The target is a bacterial protein annotated as a serine protease, and the sequence shown may be just one domain of it. The binder is a nanobody of 113 residues. Both chains are numbered sequentially, with no antibody numbering scheme.

Target sequence: MKNHGLAALAMFALTAAAPAPGERGAGAFERAMLDGQNEARAAAGVPPLTWDDRLAADAAVWADHIAETGRFEHSTWPRGGDPAGEGENLWMGSRGYFSYAQMVDTWVDEQRYFVDGAMPNLSTTGNWRDVGHYTQIIWRGTTRVGCALASGGDNDFVVCRYSSPGNVMGSRAR

Starting nanobody: DVQLQASGGGSVQAGGSLRLSCVASQNFLRNYETGWYRQVPGSQRERVALIWRDPTHYAGSVEGRFTISRDNAKNSIYLQMNNLKPEDSAVYYCRAISERLYWGQGTQVTVSS

Computed backbone of the complex, before any changes:
Amino acid sequence: MKNHGLAALAMFALTAAAPAPGERGAGAFERAMLDGQNEARAAAGVPPLTWDDRLAADAAVWADHIAETGRFEHSTWPRGGDPAGEGENLWMGSRGYFSYAQMVDTWVDEQRYFVDGAMPNLSTTGNWRDVGHYTQIIWRGTTRVGCALASGGDNDFVVCRYSSPGNVMGSRAR
Amino acid sequence: DVQLQASGGGSVQAGGSLRLSCVASQNFLRNYETGWYRQVPGSQRERVALIWRDPTHYAGSVEGRFTISRDNAKNSIYLQMNNLKPEDSAVYYCRAISERLYWGQGTQVTVSS
Repeated sequence: MKNHGLAALAMFALTAAAPAPGERGAGAFERAMLDGQNEARAAAGVPPLTWDDRLAADAAVWADHIAETGRFEHSTWPRGGDPAGEGENLWMGSRGYFSYAQMVDTWVDEQRYFVDGAMPNLSTTGNWRDVGHYTQIIWRGTTRVGCALASGGDNDFVVCRYSSPGNVMGSRAR
Repeated sequence: DVQLQASGGGSVQAGGSLRLSCVASQNFLRNYETGWYRQVPGSQRERVALIWRDPTHYAGSVEGRFTISRDNAKNSIYLQMNNLKPEDSAVYYCRAISERLYWGQGTQVTVSS
């Protein structure tokens, strides 16, 4: 996670209502990503995810790439040739505007269009991509997640990587 | 692809009002973040106003004078600009974010003293 704007703010945020030292700012992102996704999984009746630092490191590489190039697109990472071993959720929004919890909420809100069927028949809209972030979050076969945040220009970017990958054609999310 | 069509710019005297509109070519999903930016020649583009679901954000220089709103039934976002000042003169752009970043064409706002 290269561009975590919280580092500069951590210098001054440690009074009576102050959070833990600046290192805890990075932990705040991990907690928000994990808690928001596990709240959705609990509501969907599937076991919680555990955080995986290797997935987070993979996510950071791609988040930094998006931030540096400005190209917001799914990875086709050469090691492994594609993301077949890791699922991927991407988020982009205005820099500094969203809380970490709100970033996850944009993915979870896709639930309003979700239909509990087999891929690709998961959405009332007729397009599974309209719910694909949510269905990856609640995917029963997925057990681990790791995420990273990067900033570039006017935007913040979040990448989450999942193992095993969700959204498998012909399978149900739960 | 989403296409955004901005309109409503024009010339107005200081103290006046304008309303900008931006119409999208297809329905916004609830998770889209939308907003308005402006640019004066020779300067970097400035963020003016953002709207997602409930939370809104305004640049300090326009807070209390500008109001962003969104009508999902009409696939539109609006910027009501009141008490306009010469420093508000710029090309205004609407923007939408989902899995892609979409920009509208600019609309010129000119505020004379």

The site on the target combines strand residues (Met92, Gly93, Ser94, Asn155), loop residues (Phe72, Arg95, Tyr97, Phe98, Asp154) and a helical face (Gln102, Asp105, Thr106, Asp109, Arg112). Every structure and outcome here is a model's prediction, plausible but unverified by experiment. Each variant is compared with the parent, the best design up to that point.

## Variant 1: position 97

The binder is altered by alanine in place of Ile97, in CDR3. Its predicted grip on the target is thereby loosened. The isoleucine lies against the target's Met92 and Gly93, whereas alanine only grazes Met92. A methyl group is probably too small to cover this patch, and a new salt bridge from binder Arg53 to target Asp105 does not compensate.

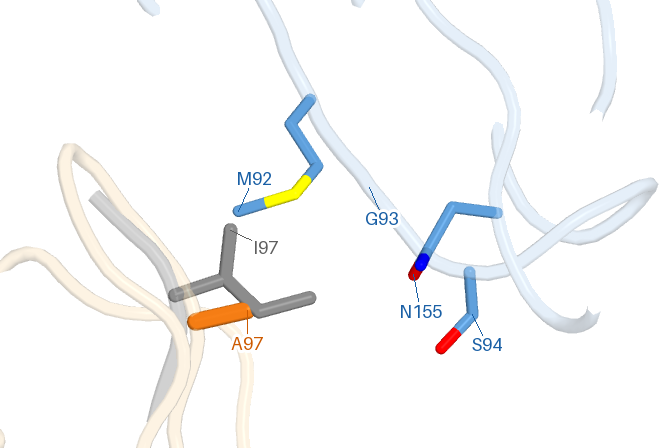
Alanine in place of Ile97 near target Met92 and Gly93, with the old side chain gray, the new one orange and target residues blue. Here and below, any dashes link polar atoms that lie close in one sampled model; a bond that most other predictions lack is treated as absent in the text.

## Variant 2: positions 29 and 101

The predicted effect of tyrosine in place of Leu29 (CDR1) and arginine in place of Leu101 (CDR3) is that binding gets much weaker. The tyrosine keeps the leucine's contact with target Tyr113 and adds Thr125 and Asp130. The arginine, like its predecessor, only skims target Met92 and Asn155, now with Gly70 too. Binder Trp52 loses its backbone hydrogen bond to target Tyr97. This variant alone cannot apportion the blame.

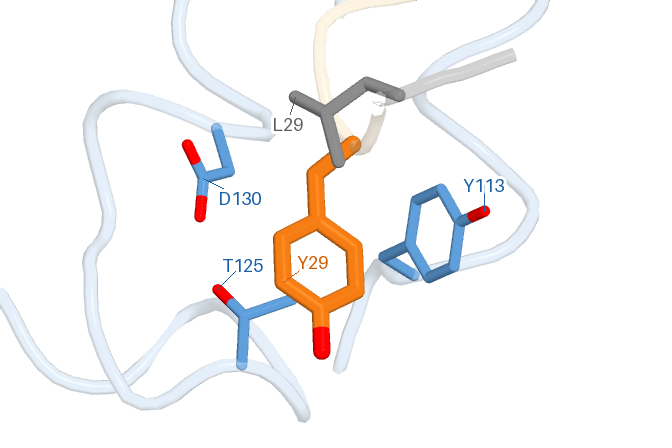
Tyrosine in place of Leu29, with target Tyr113, Thr125 and Asp130.

## Variant 3: position 50

For tryptophan in place of Leu50, in CDR2, the computed result is weaker binding to the target. Either side chain rests on target Ser94 and Tyr97, so the larger ring finds no new partner. The binder moves, and its Glu33 and Trp52 lose interactions with target Tyr97, suggesting that the extra bulk disturbs the fit.

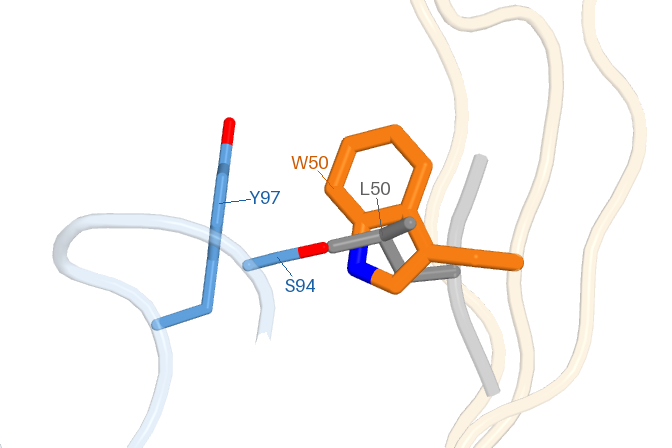
Tryptophan in place of Leu50, with target Ser94 and Tyr97.

## Variant 4: positions 29, 33, 95 and 97

The binder receives isoleucine in place of Leu29, phenylalanine in place of Glu33, tyrosine in place of Arg95 and serine in place of Ile97. Its predicted grip is greatly loosened. The model finds no reliable placement, so the new contacts are unknown. In the parent, Glu33 (CDR1) and Arg95 (CDR3) hydrogen-bond to target Ser94, and replacing these polar partners may be part of the cost.

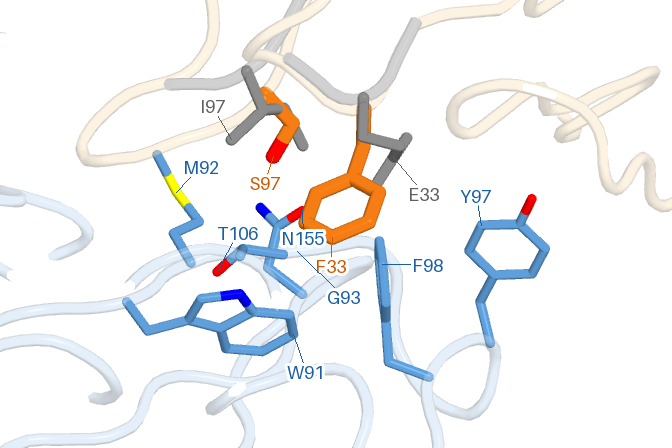
Phenylalanine in place of Glu33 and serine in place of Ile97, laid onto the parent's pose near target Met92, Gly93, Tyr97 and Phe98.

## Variant 5: positions 56 and 97

With alanine in place of Thr56 (CDR2) and glutamine in place of Ile97, binding is expected to get weaker. Position 56 only brushes target Tyr97, before and after. The glutamine keeps target Met92, drops Gly93 and hydrogen-bonds to Asn155, which binder Arg95 no longer does. It seems to trade nonpolar contact for a bond the parent already has.

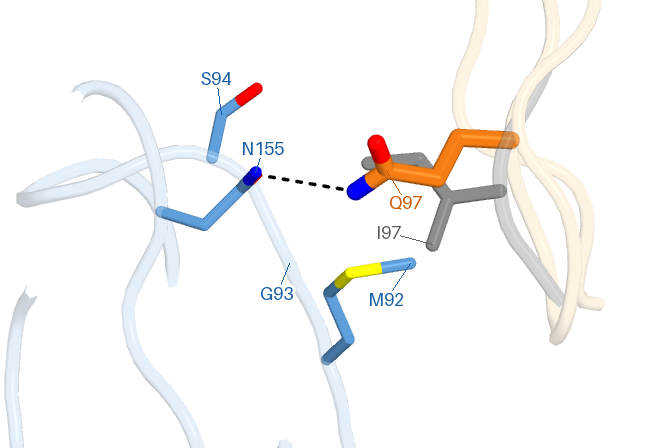
Glutamine in place of Ile97, with target Met92, Gly93, Ser94 and Asn155.

## Variant 6: position 101

For arginine in place of Leu101, on its own, the computed result is much weaker binding. No trustworthy pose emerges, although the leucine has only glancing contact with target Met92 and Asn155. A long, charged side chain may be hard to accommodate beside the methionine. This edit could account for the loss in variant 2.

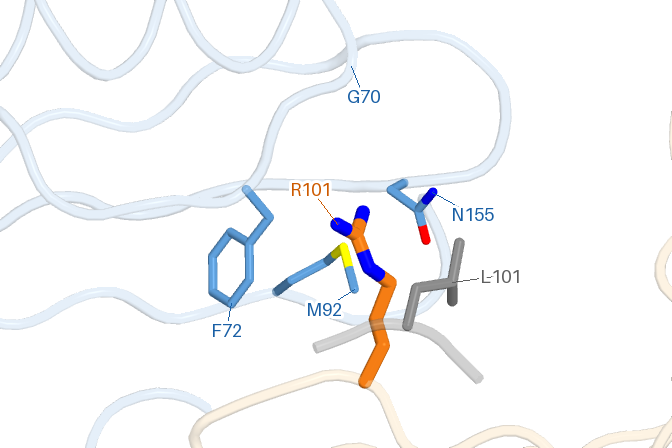
Arginine in place of Leu101, with target Gly70, Phe72, Met92 and Asn155.

## Variant 7: positions 29 and 33

The binder is altered by valine in place of Leu29 and isoleucine in place of Glu33. Its modelled grip is sharply loosened, and its placement becomes uncertain. Isoleucine cannot reproduce the glutamate's hydrogen bonds to target Ser94, including its backbone. That is a plausible cause, though the valine may contribute.

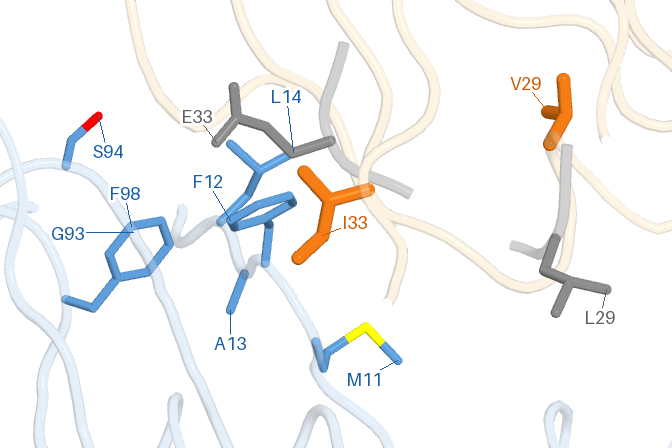
Isoleucine in place of Glu33 and valine in place of Leu29, with target residues including Gly93, Ser94 and Phe98.

## Variant 8: positions 50 and 95

With arginine in place of Leu50 and threonine in place of Arg95, the predicted effect is weaker binding. The new arginine keeps target Tyr97 but gives up Ser94. The threonine, presumably too short, forms none of the old hydrogen bonds to target Ser94 and Asn155. Either loss could matter.

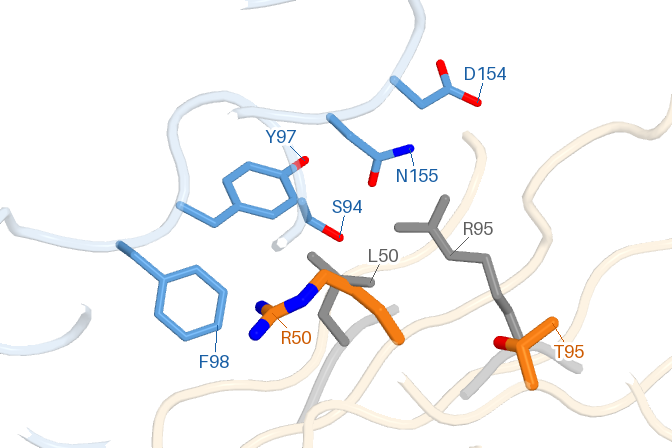
Arginine in place of Leu50 and threonine in place of Arg95, with target Ser94, Tyr97 and Asn155.

## Variant 9: positions 29, 53, 95 and 97

For valine in place of Leu29, serine in place of Arg53, methionine in place of Arg95 and valine in place of Ile97, the computed result is far weaker binding. The complex cannot be placed with confidence. The edits remove the groups that pair with target Asp109 (from Arg53, in CDR2) and with Ser94 and Asn155 (from Arg95), but no single cause stands out.

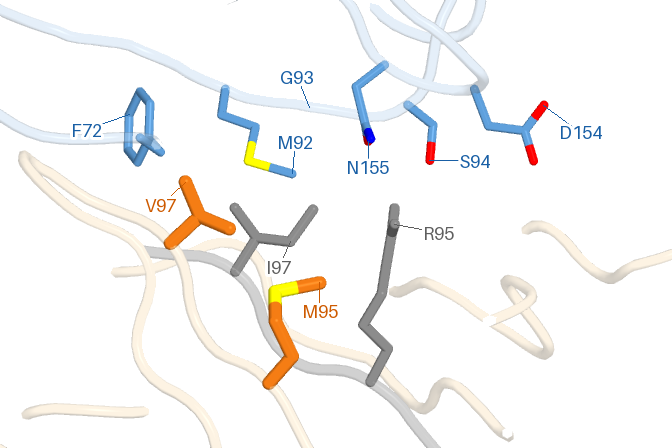
Valine in place of Ile97 and methionine in place of Arg95, with target Met92, Gly93, Ser94 and Asn155.

## Variant 10: position 99

The binder is altered by serine in place of Glu99, in CDR3. Its predicted grip is thereby tightened. The glutamate just grazes target Phe72, and the serine lightly meets Phe72, His74, Leu90 and His133. The binder resettles, bringing its Gln26, Asn31 and Tyr32 against target Asn127, Asp109 and Thr106 respectively, while giving up some contact with Tyr97. Shedding an unpaired charge may permit this arrangement. This variant becomes the parent.

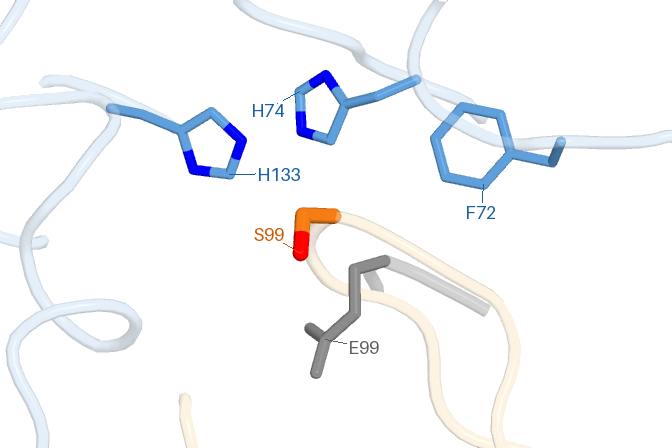
Serine in place of Glu99, with target Phe72, His74 and His133.

## Variant 11: position 32

With histidine in place of Tyr32, in CDR1, binding is expected to get weaker. In the new parent, the tyrosine leans on target Thr106 and hydrogen-bonds to Glu110 and His133. The shorter histidine holds no lasting contact and the binder moves, so this pose seems to depend on the tyrosine's reach.

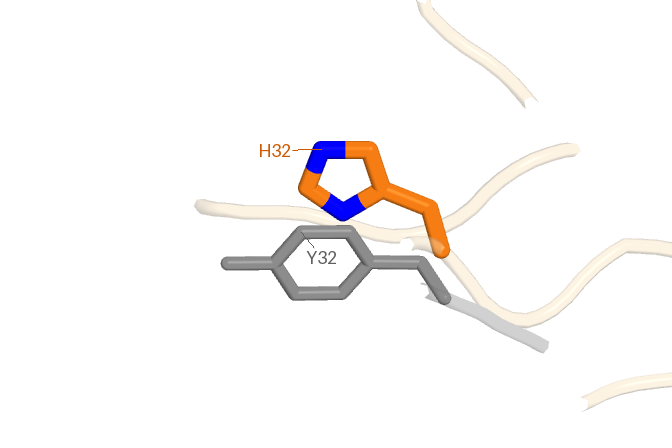
Histidine in place of Tyr32, with the old binder laid onto the new pose and no target residue close enough to draw.

## Variant 12: positions 29 and 32

For aspartate in place of Leu29 and histidine in place of Tyr32, the computed result is essentially unaltered binding. The histidine again forfeits the tyrosine's contacts. However, the aspartate hydrogen-bonds to target Tyr113, which the leucine no longer holds in this parent, and binder Arg30 and Asn31 bond to target Asp109. Comparison with variant 11 suggests that the aspartate offsets the histidine's cost. The parent is retained.

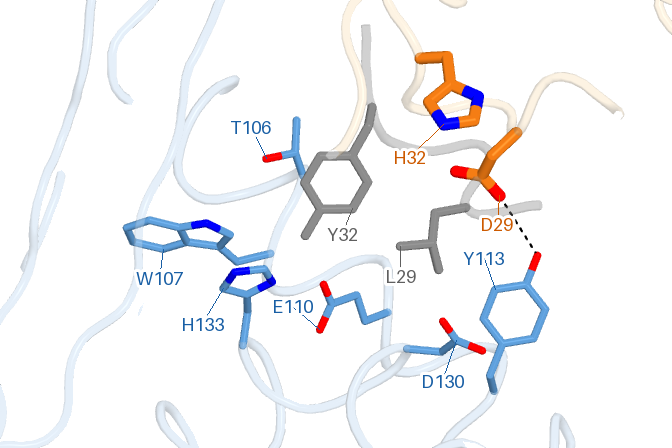
Histidine in place of Tyr32 and aspartate in place of Leu29, with target Thr106, Glu110, Tyr113 and His133.

## Variant 13: positions 100 and 101

The binder takes serine in place of Arg100 and glutamate in place of Leu101, both in CDR3. Its predicted grip is loosened. Position 100 is only lightly engaged either way. The leucine now nestles against target Phe72 and Met92, whereas the glutamate merely skims Met92 and Asn155. As in variant 6, charge seems ill suited here, though this edit is not isolated.

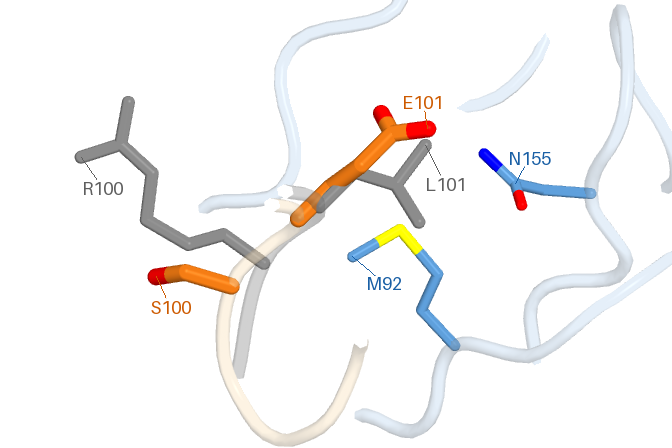
Glutamate in place of Leu101 and serine in place of Arg100 near target Met92 and Asn155, with the old binder laid onto the new pose.

## Variant 14: positions 29 and 57

The predicted effect of aspartate in place of Leu29 and tyrosine in place of His57 (CDR2) is that binding gets stronger. Neither old residue holds the target, nor does the aspartate, but the new tyrosine lies against target Tyr97, a reasonable aromatic pairing. As the binder repositions, its Arg30 and Asn31 bond to target Asp109, and its Tyr32 disengages. Either edit may contribute, and both pass into the new parent.

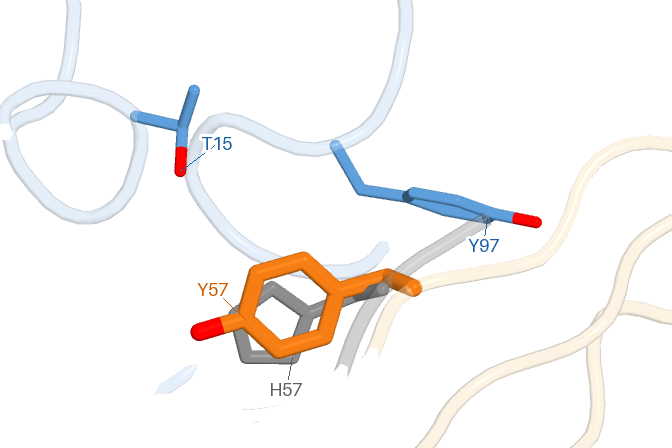
Tyrosine in place of His57 near target Thr15 and Tyr97, with the old binder laid onto the new pose.

## Variant 15: positions 32, 55, 98 and 100

For histidine in place of Tyr32, glycine in place of Pro55, glycine in place of Ser98 and serine in place of Arg100, the computed result is tighter binding. The contacts do not explain this. Position 55, in CDR2, loses its backbone hydrogen bond to target Tyr97, binder Trp52 also lets go of that residue, and positions 98 and 100 at most brush target Met92. Tyr32 is already disengaged, which may be why histidine is now tolerated. All four edits are carried forward.

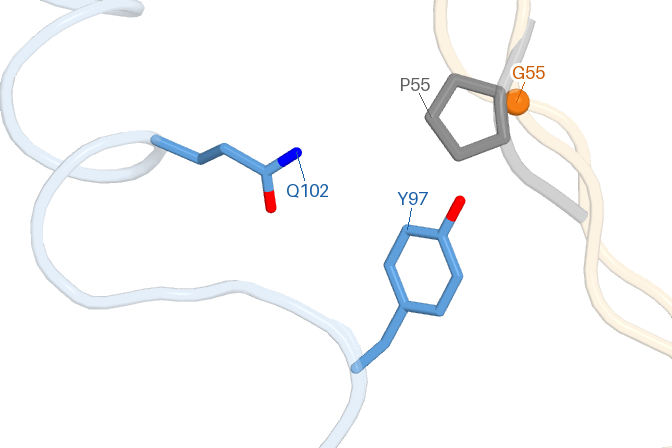
Glycine in place of Pro55, with target Tyr97 and Gln102.

## Variant 16: position 95

The binder is altered by asparagine in place of Arg95. Its modelled grip is thereby loosened. The hydrogen bonds to target Ser94 and Asn155 vanish, with nothing replacing them. This isolated edit suggests that polarity is not enough without arginine's length and spread of hydrogen-bond donors.

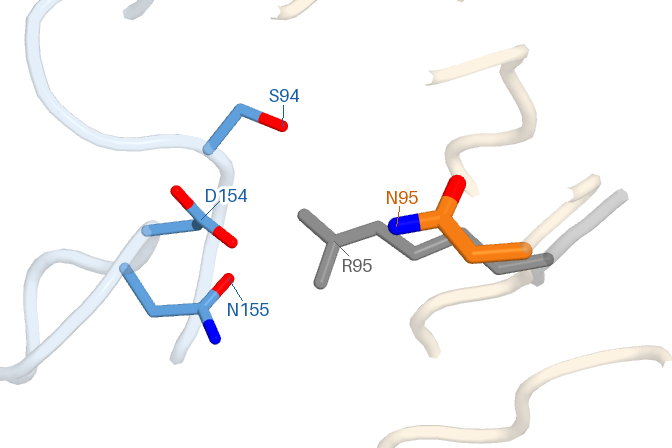
Asparagine in place of Arg95, with target Ser94, Asp154 and Asn155.

## Variant 17: positions 31, 50, 55 and 95

With aspartate in place of Asn31, phenylalanine in place of Leu50, lysine in place of Gly55 and lysine in place of Arg95, binding is expected to get much weaker. The aspartate gains a salt bridge to target Arg112, but sits against the like-charged Asp109, to which asparagine hydrogen-bonds. The phenylalanine touches more of the target, Lys55 only grazes target Gln102, and Lys95 keeps Asn155 but loses Ser94. The binder moves, breaking the salt bridge from its Arg45 to target Asp154. Repulsion is one of several suspects.

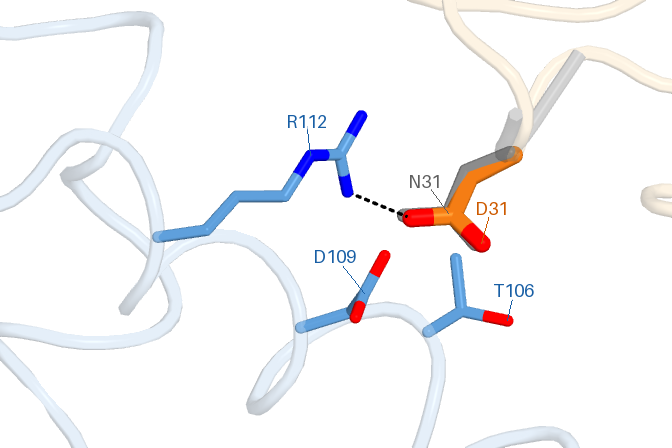
Aspartate in place of Asn31, with target Thr106, Asp109 and Arg112.

## The resulting design

The best design overall is variant 15, with a confidently modelled interface and much stronger predicted binding than the start. Its edited residues are Asp29, His32, Gly55, Tyr57, Gly98, Ser99 and Ser100.

Final nanobody: DVQLQASGGGSVQAGGSLRLSCVASQNFDRNHETGWYRQVPGSQRERVALIWRDGTYYAGSVEGRFTISRDNAKNSIYLQMNNLKPEDSAVYYCRAIGSSLYWGQGTQVTVSS

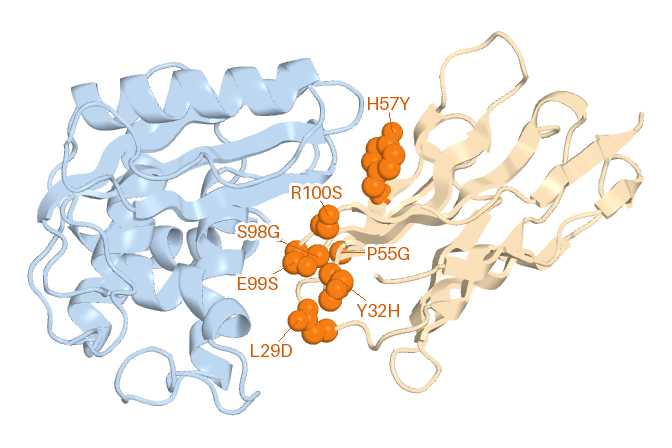
The final complex, with the target pale blue, the binder pale orange and side chains that differ from the start as orange spheres.

## What this target wants

Along the target's strands, the predictions favor hydrogen bonding beside nonpolar cover. Binder Glu33 and Arg95 engage target Ser94, with the arginine also reaching Asn155, while binder Ile97 and Leu101 cover target Met92. Single edits support keeping Arg95, Ile97 and Leu101; the case for Glu33 rests on combined edits.

Target Tyr97 is met by a moderately sized leucine at binder position 50 and an aromatic tyrosine at 57, while binder Trp52 lies across target Phe98, Gln102 and Thr106. The target's acidic Asp105 and Asp109 suit positive or neutral donors, supplied by binder Arg30, Asn31 and Arg53. In the framework, binder Tyr37 and Arg45 meet target Asp154, and Arg47 bonds to the backbone of target Arg95.

The predictions favor a small, neutral serine over glutamate at binder position 99. They disfavor charge at 101, extra bulk at 50, shorter side chains at 95 and small or polar ones at 97, and, less certainly, nonpolar residues at 33 and an acid at 31.